# An antibody Fv against a metal-dependent transcriptional regulator

The starting design is an antibody Fv that lies across a mostly helical surface of a metal-dependent transcriptional regulator from Eubacteriales. Every structure and binding outcome here is a computer prediction, not a measurement.

Target: MRTFVNESAENYLETILILSKKLPVVRSVDIANELGFTKPSVSVAMKNLRQKNQITVTDSGFIYLTDSGKEIAEMIYERHRILSELLISLGVPEDIATQDACRIEHVISAESFDAVKKAIRRCREREDSAPVNPSASPATSTQS

Starting design: VH: QITLKESGPTLVKPTQTLTLTCTFSGFPWTNSLIGMSWIRQPPGKALEWLASIYLKDTKLYNPSLKSRLTVTKDTSKNQVVLTMTNMDPVDTATYYCARSLMFLADYWGQGTLVTVSS VL: DIQMTQSPSSLSTSVGDRVTITCRASQDISEDLAWYQQKPGKAPKLLIYDADALRSGVASRFSGSGSGTDFTFTISSLQPEDVATYFCQQYYDMSTTFGQGTKLEIK

In silico complex, binder last:
């Protein structure tokens, strides 16, 4: 059985982004500890990301996202957040919602994710414009 | 008119458990994306989110306070209830309930001041 | 937590003046930012959501702009009834957070 989120470049970039908010500097050991991966596996992944110009690594081993790496990391972080919240609001328990969001965030198209965000905005606009409730039966009236 | 009103004790002693009730009206809670949230504001400080509960009964808690918080609802009574254990003077705040859609709070109650002192 | 830094902390100006309040997020929050007005002893009132969307029934002199980390709230011509404290809120993260507020007064 294969998992979607294991060792993907997007997972590493997202992890670097998250760690950069907690730590003054990010190193390969920090990533290995966070993901529970071996140091050699993380080292190979960092080399590949550097070759793709998605990170830089200083002479001291400090890892920074490039603009392109940050764009990918922020995209995945947003997908994770929105998908988790949507699933939770629909009744999925938090731990399952978060786990499924981790699977979906890497495979959903930009077009489909944009449609999800637009649907949420439309719901907010609809609730903002909700009609004044007629007084004939004030307890539980609904308008269509 | 959408209305929300917080009720409960205004004075509690340290270590006691606080129970607050939010009674809401003016909208049918049929949209799964609508939740009810509890938010507090200590005197002179920023608002702090505490907990949220959705129509489908999923719940979210502020991680720093999660061990002390329980949120429940009774939709037949139009009520949401917050319980917060082991109150301390630093928990003195105005407590608000709010209606939210994906965490955007579009309607708020007037709030209730809860003072925690011996 | 995403920190929201709001400035200025207080502002005193004249009726008819343009008011500008800024909110800065500690990370990119896209456009998931709201602005609230709160008068003493009253609940916060939502004015602007999704950074620039004016809520129905809110006066057109209120506006918002920005994306990413830097956001601006503007009152184009200050009115006496606009005396209040104004807050921003990020709802990008499940642990939603708020700015400290800007107290607006009329000279």
């Amino acid at each position: 059985m294969r998992t979607f989120v294991n060792e993907s470049a997007e997972n590493y970039l997202e992890t670097i982004l998250i760690l950069s908010k907690k730590l003054p500097v990010v190193r390969s050991v920090d990533i290995a500890n966070e993901l529970g991966f071996t140091k050699p596996s993380v080292s190979v992944a960092m080399k590949n990301l550097r070759q793709k110009n998605q990170i830089t690594v200083t002479d001291s081993g400090f890892i920074y996202l490039t603009d392109s790496g940050k764009e990918i990391a922020e995209m995945i972080y947003e997908r994770h957040r929105i998908l988790s919240e949507l699933l939770i609001s629909l009744g999925v328990p938090e731990d399952i919602a978060t786990q499924d969001a981790c699977r979906i965030e890497h495979v959903i198209s930009a077009e489909s994710f944009d449609a999800v965000k637009k649907a949420i905005r439309r719901c907010r606009e609809r609730e903002d414009s909700a009609p004044v409730n007629p007084s004939a039966s004030p307890a539980t009236s609904t308008q269509s | 008119q959408i209305t929300l009103k917080e009720s409960g004790p205004t004075l509690v002693k340290p270590t006691q458990t606080l129970t607050l009730t939010c009674t809401f009206s003016g909208f049918p809670w049929t949209n799964s994306l609508i939740g009810m949230s509890w938010i507090r504001q200590p005197p002179g400080k920023a608002l702090e989110w505490l907990a949220s509960i959705y129509l489908k009964d999923t719940k979210l808690y502020n991680p720093s306070l999660k061990s002390r918080l329980t949120v429940t609802k009774d939709t037949s009574k139009n009520q949401v209830v917050l319980t917060m254990t082991n109150m301390d003077p630093v928990d003195t705040a105005t407590y608000y309930c709010a209606r939210s859609l994906m965490f955007l709070a579009d309607y708020w109650g007037q709030g209730t001041l809860v003072t925690v002192s011996s | 937590d995403i920190q929201m830094t709001q400035s200025p902390s207080s502002l005193s100006t004249s009726v008819g003046d343009r008011v500008t309040i800024t909110c800065r997020a500690s990370q990119d929050i896209s456009e998931d930012l709201a602005w609230y007005q709160q008068k003493p002893g009253k609940a916060p009132k939502l004015l602007i959501y999704d950074a620039d969307a004016l809520r129905s029934g809110v006066a057109s002199r209120f506006s918002g702009s920005g994306s990413g980390t830097d956001f601006t709230f503007t009152i184009s011509s200050l009115q006496p009834e606009d005396v209040a404290t104004y807050f921003c809120q990020q709802y990008y993260d499940m642990s939603t957070t708020f700015g400290q507020g800007t107290k607006l007064e009329i000279k």

Binder residues are marked HC (heavy chain) or LC (light chain), and unmarked residues belong to the target. Numbering is sequential along each chain.

CDR-H2 covers the stretch from I88 to E94, while CDR-H3 reaches from E85 and L86 across to I120, C123, R124 and E127. The light chain meets Y77, E78 and R81 and forms salt bridges with R121, R124 and D128. Each mutant is built on and compared with the working design, the best so far.

## 1. HC L33→V/HC K56→V

Q: What do two valines do in the heavy-chain loops?

A: They are predicted to diminish binding. HC L33 originally touches C123, and HC K56 rests against L90 and G91. Valine may be too short, but the mutant cannot be placed reliably, and neither substitution can be singled out.

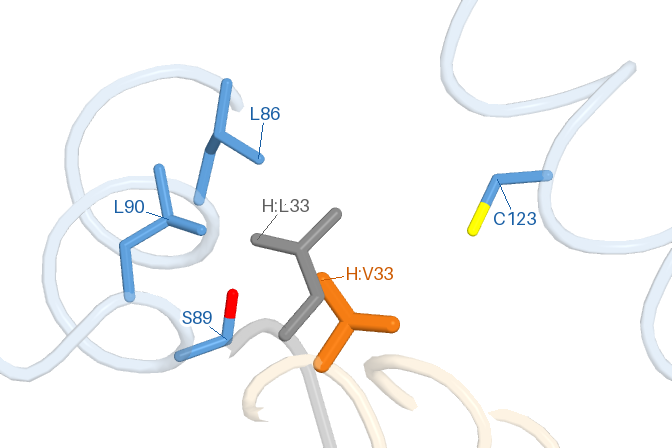
HC L33→V near L86, S89, L90 and C123, with the old side chain gray, the new one orange and target residues blue. These views use one predicted model apiece and draw its polar contacts as dashes; the text follows the consensus of the predictions, so the two can differ.

## 2. LC D32→Y

Q: How does tyrosine compare with aspartate in CDR-L1?

A: It is predicted to stabilize the complex greatly. The aspartate has no lasting contact, whereas tyrosine lies against E78 and hydrogen-bonds to it. A neutral donor with longer reach probably suits this acidic patch. This mutant becomes the working design.

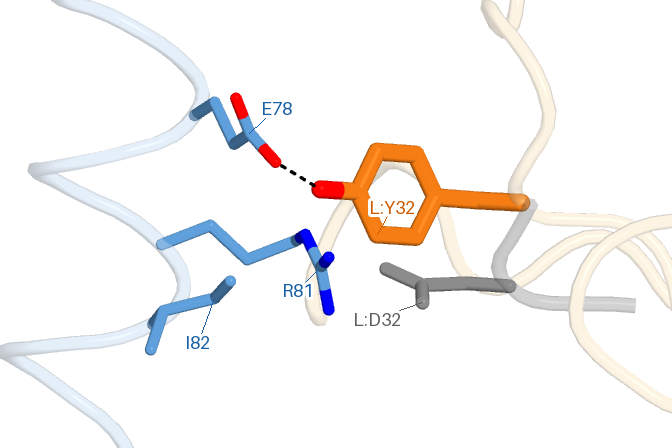
LC D32→Y with E78, R81 and I82.

## 3. HC L104→F

Q: Does an aromatic ring matter here?

A: Predicted binding is about the same. Leucine and phenylalanine both lean on R124, so the ring finds no new partner. Leucine stays.

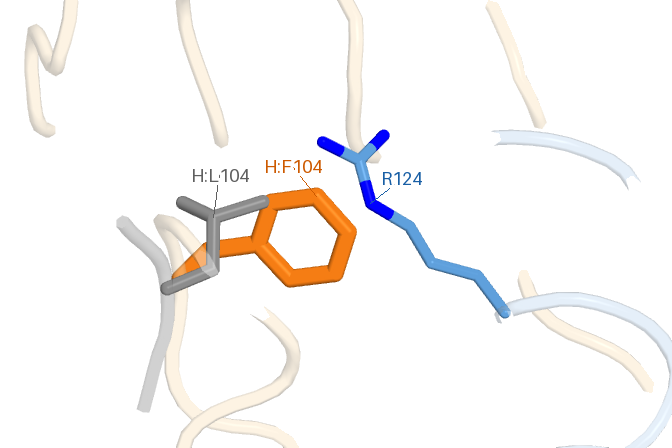
HC L104→F beside R124.

## 4. LC Q27→D

Q: What follows from giving this position a negative charge?

A: It is expected neither to help nor to hurt. Aspartate keeps glutamine's contact with K21 and adds a salt bridge, but the backbone hydrogen bond between HC M102 and R124 disappears. Gains and losses may cancel, and glutamine is retained.

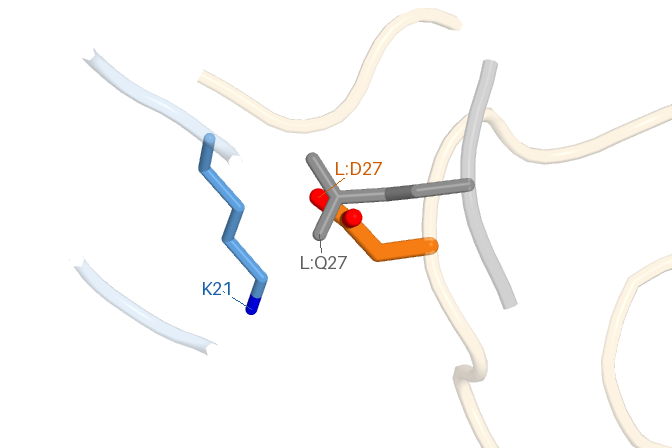
LC Q27→D beside K21, with the old binder laid onto the new pose.

## 5. HC L60→Y

Q: And tyrosine for leucine in CDR-H2?

A: This mutant is a poorer predicted binder. Leucine touches both I88 and E94, while tyrosine keeps only E94, and HC Y54 loses its hydrogen bond to E85. The smaller aliphatic side chain seems to fit nonpolar I88 better.

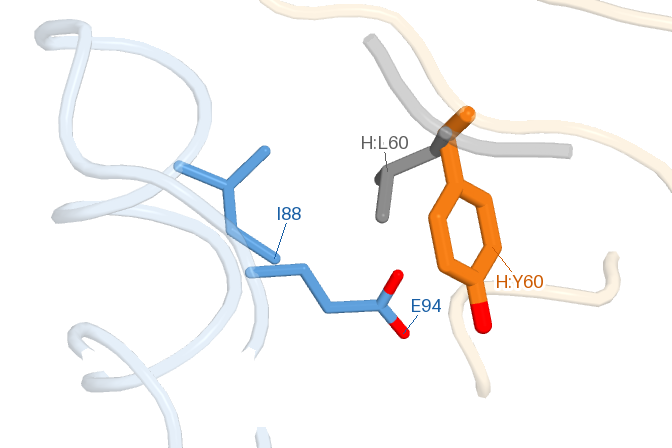
HC L60→Y with I88 and E94.

## 6. HC R99→N

Q: What happens when arginine becomes a short amide?

A: The substitution is predicted to destabilize the complex. Arginine forms a salt bridge with E127, but asparagine holds no steady contact, and HC L101 also leaves E127. Lost charge and reach are the likely causes.

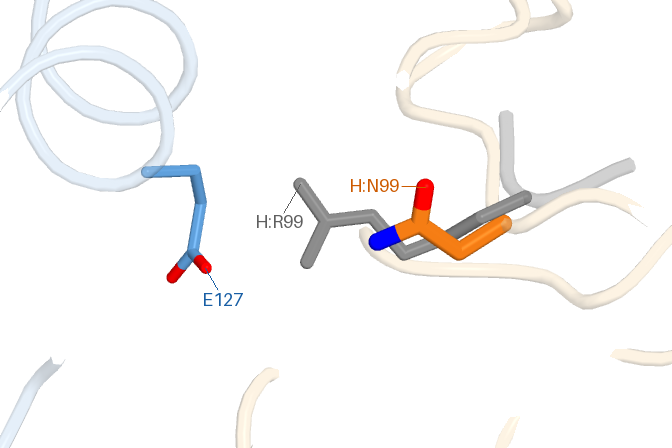
HC R99→N near E127.

## 7. HC L33→R/HC R99→K

Q: How do arginine in CDR-H1 and lysine in CDR-H3 fare together?

A: They are expected to hurt badly. The old residues engage C123 and E127, and the mutant has no trustworthy modelled placement. A long, charged side chain may suit the C123 patch poorly, or lysine may pair less well with E127.

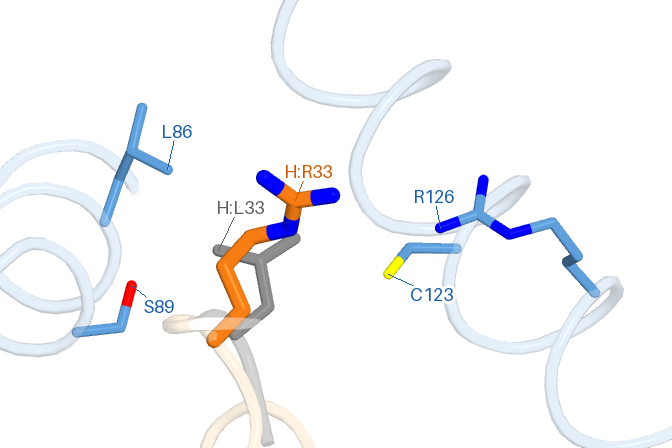
HC L33→R with L86, S89, C123 and R126.

## 8. HC S32→V

Q: Does trading this serine for valine make a difference?

A: Predicted binding hardly moves. Either residue only grazes S89 and L90, which suggests a peripheral position. Serine remains.

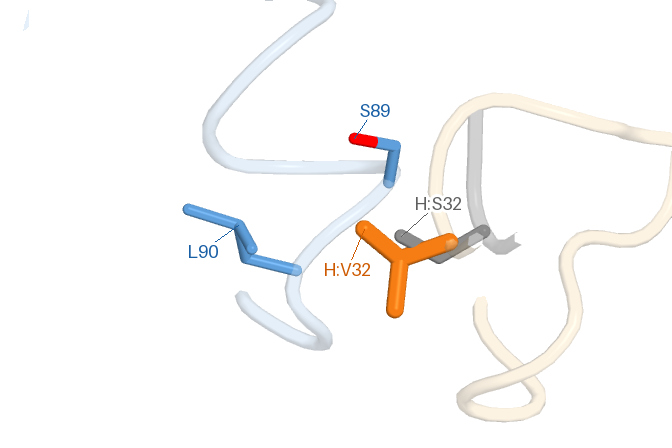
HC S32→V near S89 and L90.

## 9. LC Y92→L

Q: What does leucine do in place of this CDR-L3 ring?

A: It is predicted to boost binding. Tyrosine touches Y77 and makes a backbone hydrogen bond with R81, whereas leucine nestles among Y77, E78, R81 and I82. Next door, LC D93 gains a salt bridge with R81, so the smaller side chain may let the loop settle closer. The substitution joins the working design.

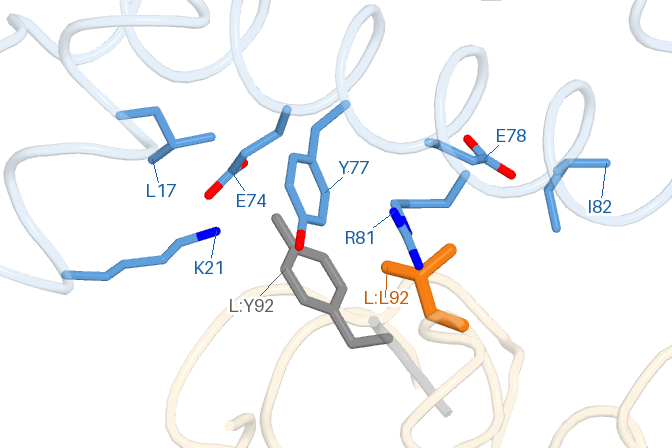
LC Y92→L with nearby residues including Y77, E78, R81 and I82.

## 10. LC Y32→D/LC S56→Y

Q: Suppose CDR-L1 gives up its tyrosine and CDR-L2 acquires one?

A: The result is a poorer predicted binder. LC Y56 engages D128, which serine only brushes. However, LC D32 gives up tyrosine's contacts with E78 and I82 and puts like charge near E78. Given mutant 2, that is the likelier cause.

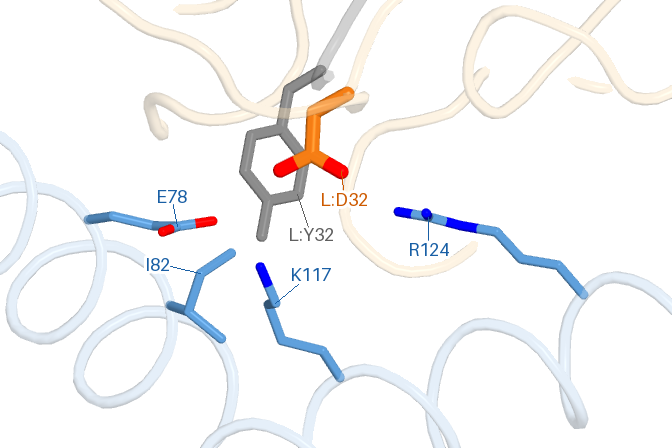
LC Y32→D with E78, I82, K117 and R124.

## 11. HC F103→S/LC R55→K

Q: What comes of shrinking both side chains?

A: Together they are predicted to stabilize the complex. Phenylalanine merely rests against E85, while serine makes side-chain and backbone hydrogen bonds with it, and HC Y54 bonds to it again. LC K55 preserves arginine's salt bridge with D128. Polar partners for E85 plausibly explain the gain, though neither substitution is tested alone. Both enter the working design.

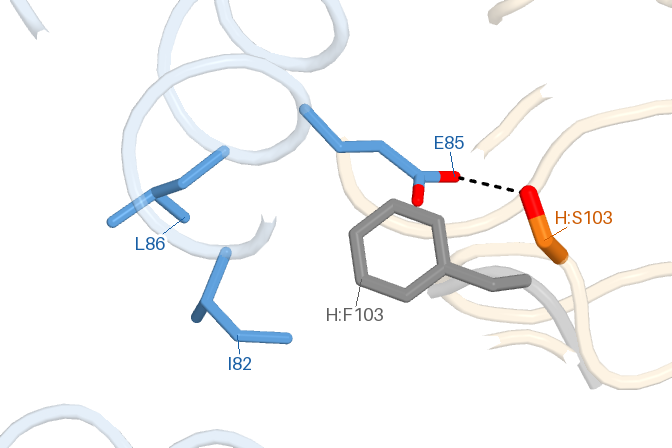
HC F103→S with I82, E85 and L86.

## 12. HC L101→F

Q: How does a larger hydrophobic residue sit in CDR-H3?

A: The mutant is a comparable predicted binder. Leucine touches C123, R124 and E127, and phenylalanine exchanges E127 for I120. Either nonpolar shape appears acceptable, and leucine is kept.

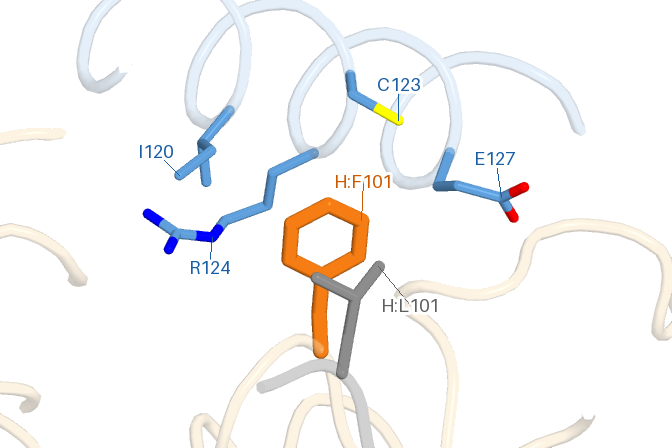
HC L101→F with I120, C123, R124 and E127.

## 13. HC L101→D/HC L104→Y

Q: What if an acid and a tyrosine face R124?

A: Binding is predicted to diminish sharply. HC D101 forms a salt bridge with R124 but loses leucine's contacts with C123 and E127, while HC Y104 still touches R124. HC S103 also loses its hydrogen bonds to E85. The new charge pair probably cannot repay these losses, though either substitution could contribute.

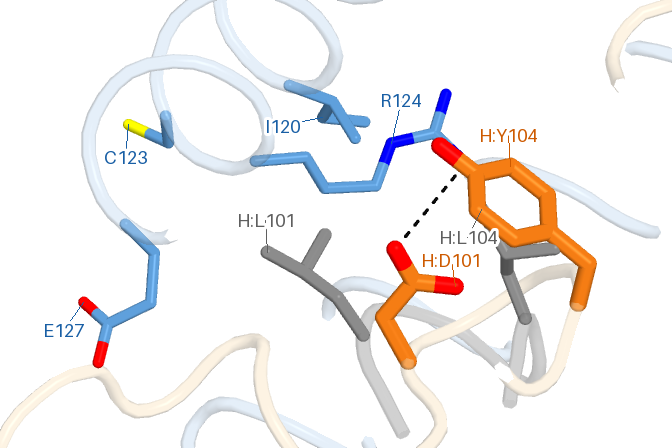
HC L101→D/HC L104→Y with I120, C123, R124 and E127.

## 14. HC L33→E/LC Y32→V

Q: What about glutamate in CDR-H1 with valine in CDR-L1?

A: The pair is expected to hurt. Glutamate touches C123 as leucine does, but valine keeps none of tyrosine's hold on E78 and I82. That loss may be responsible, as may the new charge beside C123.

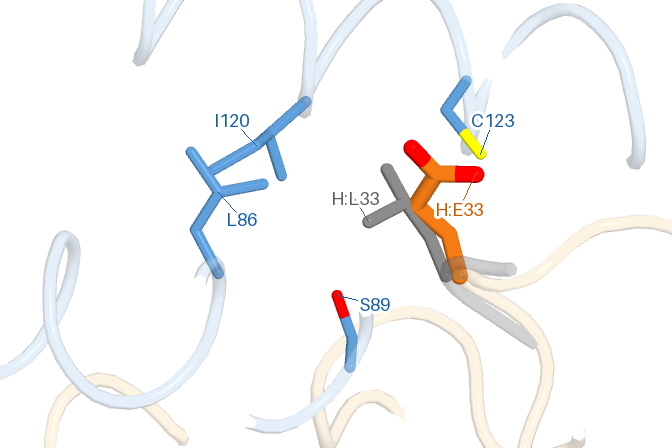
HC L33→E with L86, S89, I120 and C123.

## 15. HC L33→H

Q: What does histidine alone do at this position?

A: It leaves predicted binding essentially level. Leucine's contact with C123 gives way to a hydrogen bond with S89 and contact with L90, apparently an even trade. The working design is unchanged.

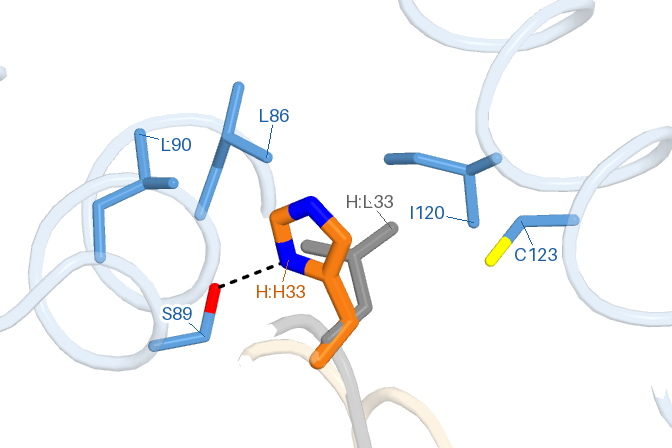
HC L33→H with L86, S89, L90, I120 and C123.

## 16. LC D28→E/LC S56→E

Q: How do two light-chain glutamates fare?

A: They are expected to make little difference. LC E28, like the aspartate, sits against negatively charged E74. LC E56 keeps serine's backbone hydrogen bond with D128 and adds some contact. The main interactions persist, and neither substitution is adopted.

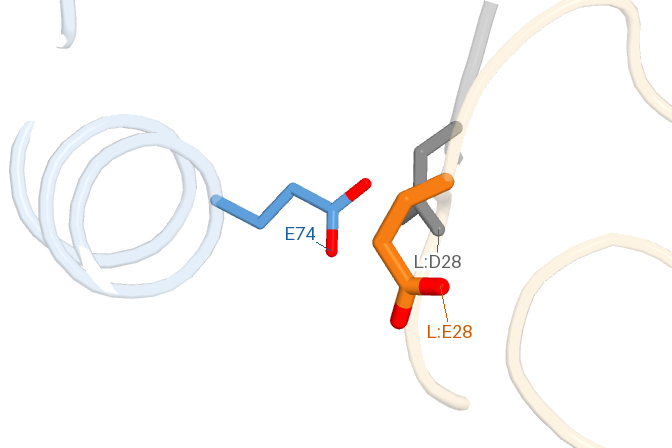
LC D28→E beside E74.

## The resulting design

The best design overall is mutant 11, a far better predicted binder than the start. It carries HC F103→S/LC D32→Y/LC R55→K/LC Y92→L.

Final design: VH: QITLKESGPTLVKPTQTLTLTCTFSGFPWTNSLIGMSWIRQPPGKALEWLASIYLKDTKLYNPSLKSRLTVTKDTSKNQVVLTMTNMDPVDTATYYCARSLMSLADYWGQGTLVTVSS VL: DIQMTQSPSSLSTSVGDRVTITCRASQDISEYLAWYQQKPGKAPKLLIYDADALKSGVASRFSGSGSGTDFTFTISSLQPEDVATYFCQQYLDMSTTFGQGTKLEIK

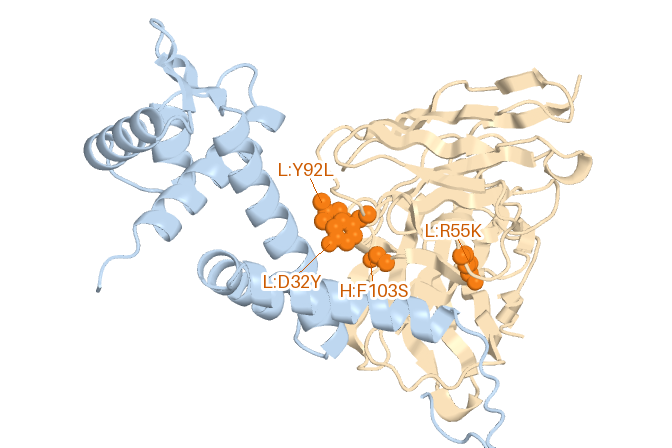
The final complex, with the target pale blue, the binder pale orange and side chains that differ from the start as orange spheres.

## What this target wants

The predictions favor hydrogen-bond donors and positive charges facing the target's acids. The clearest cases are tyrosine at LC 32 for E78 and arginine at HC 99 for E127. Serine at HC 103 for E85 and lysine at LC 55 for D128 are supported only as a pair.

They also favor nonpolar side chains along the helices: leucine at LC 92 against Y77 and R81, leucine at HC 60 against I88, and leucine or phenylalanine at HC 101 against C123 and R124. HC 33 accepts leucine or histidine.

They argue against aspartate at LC 32, tyrosine at HC 60 and a short amide at HC 99. Less certainly, since the evidence comes from double mutants, they disfavor charge at HC 33 and an acid at HC 101, even one that gains a salt bridge.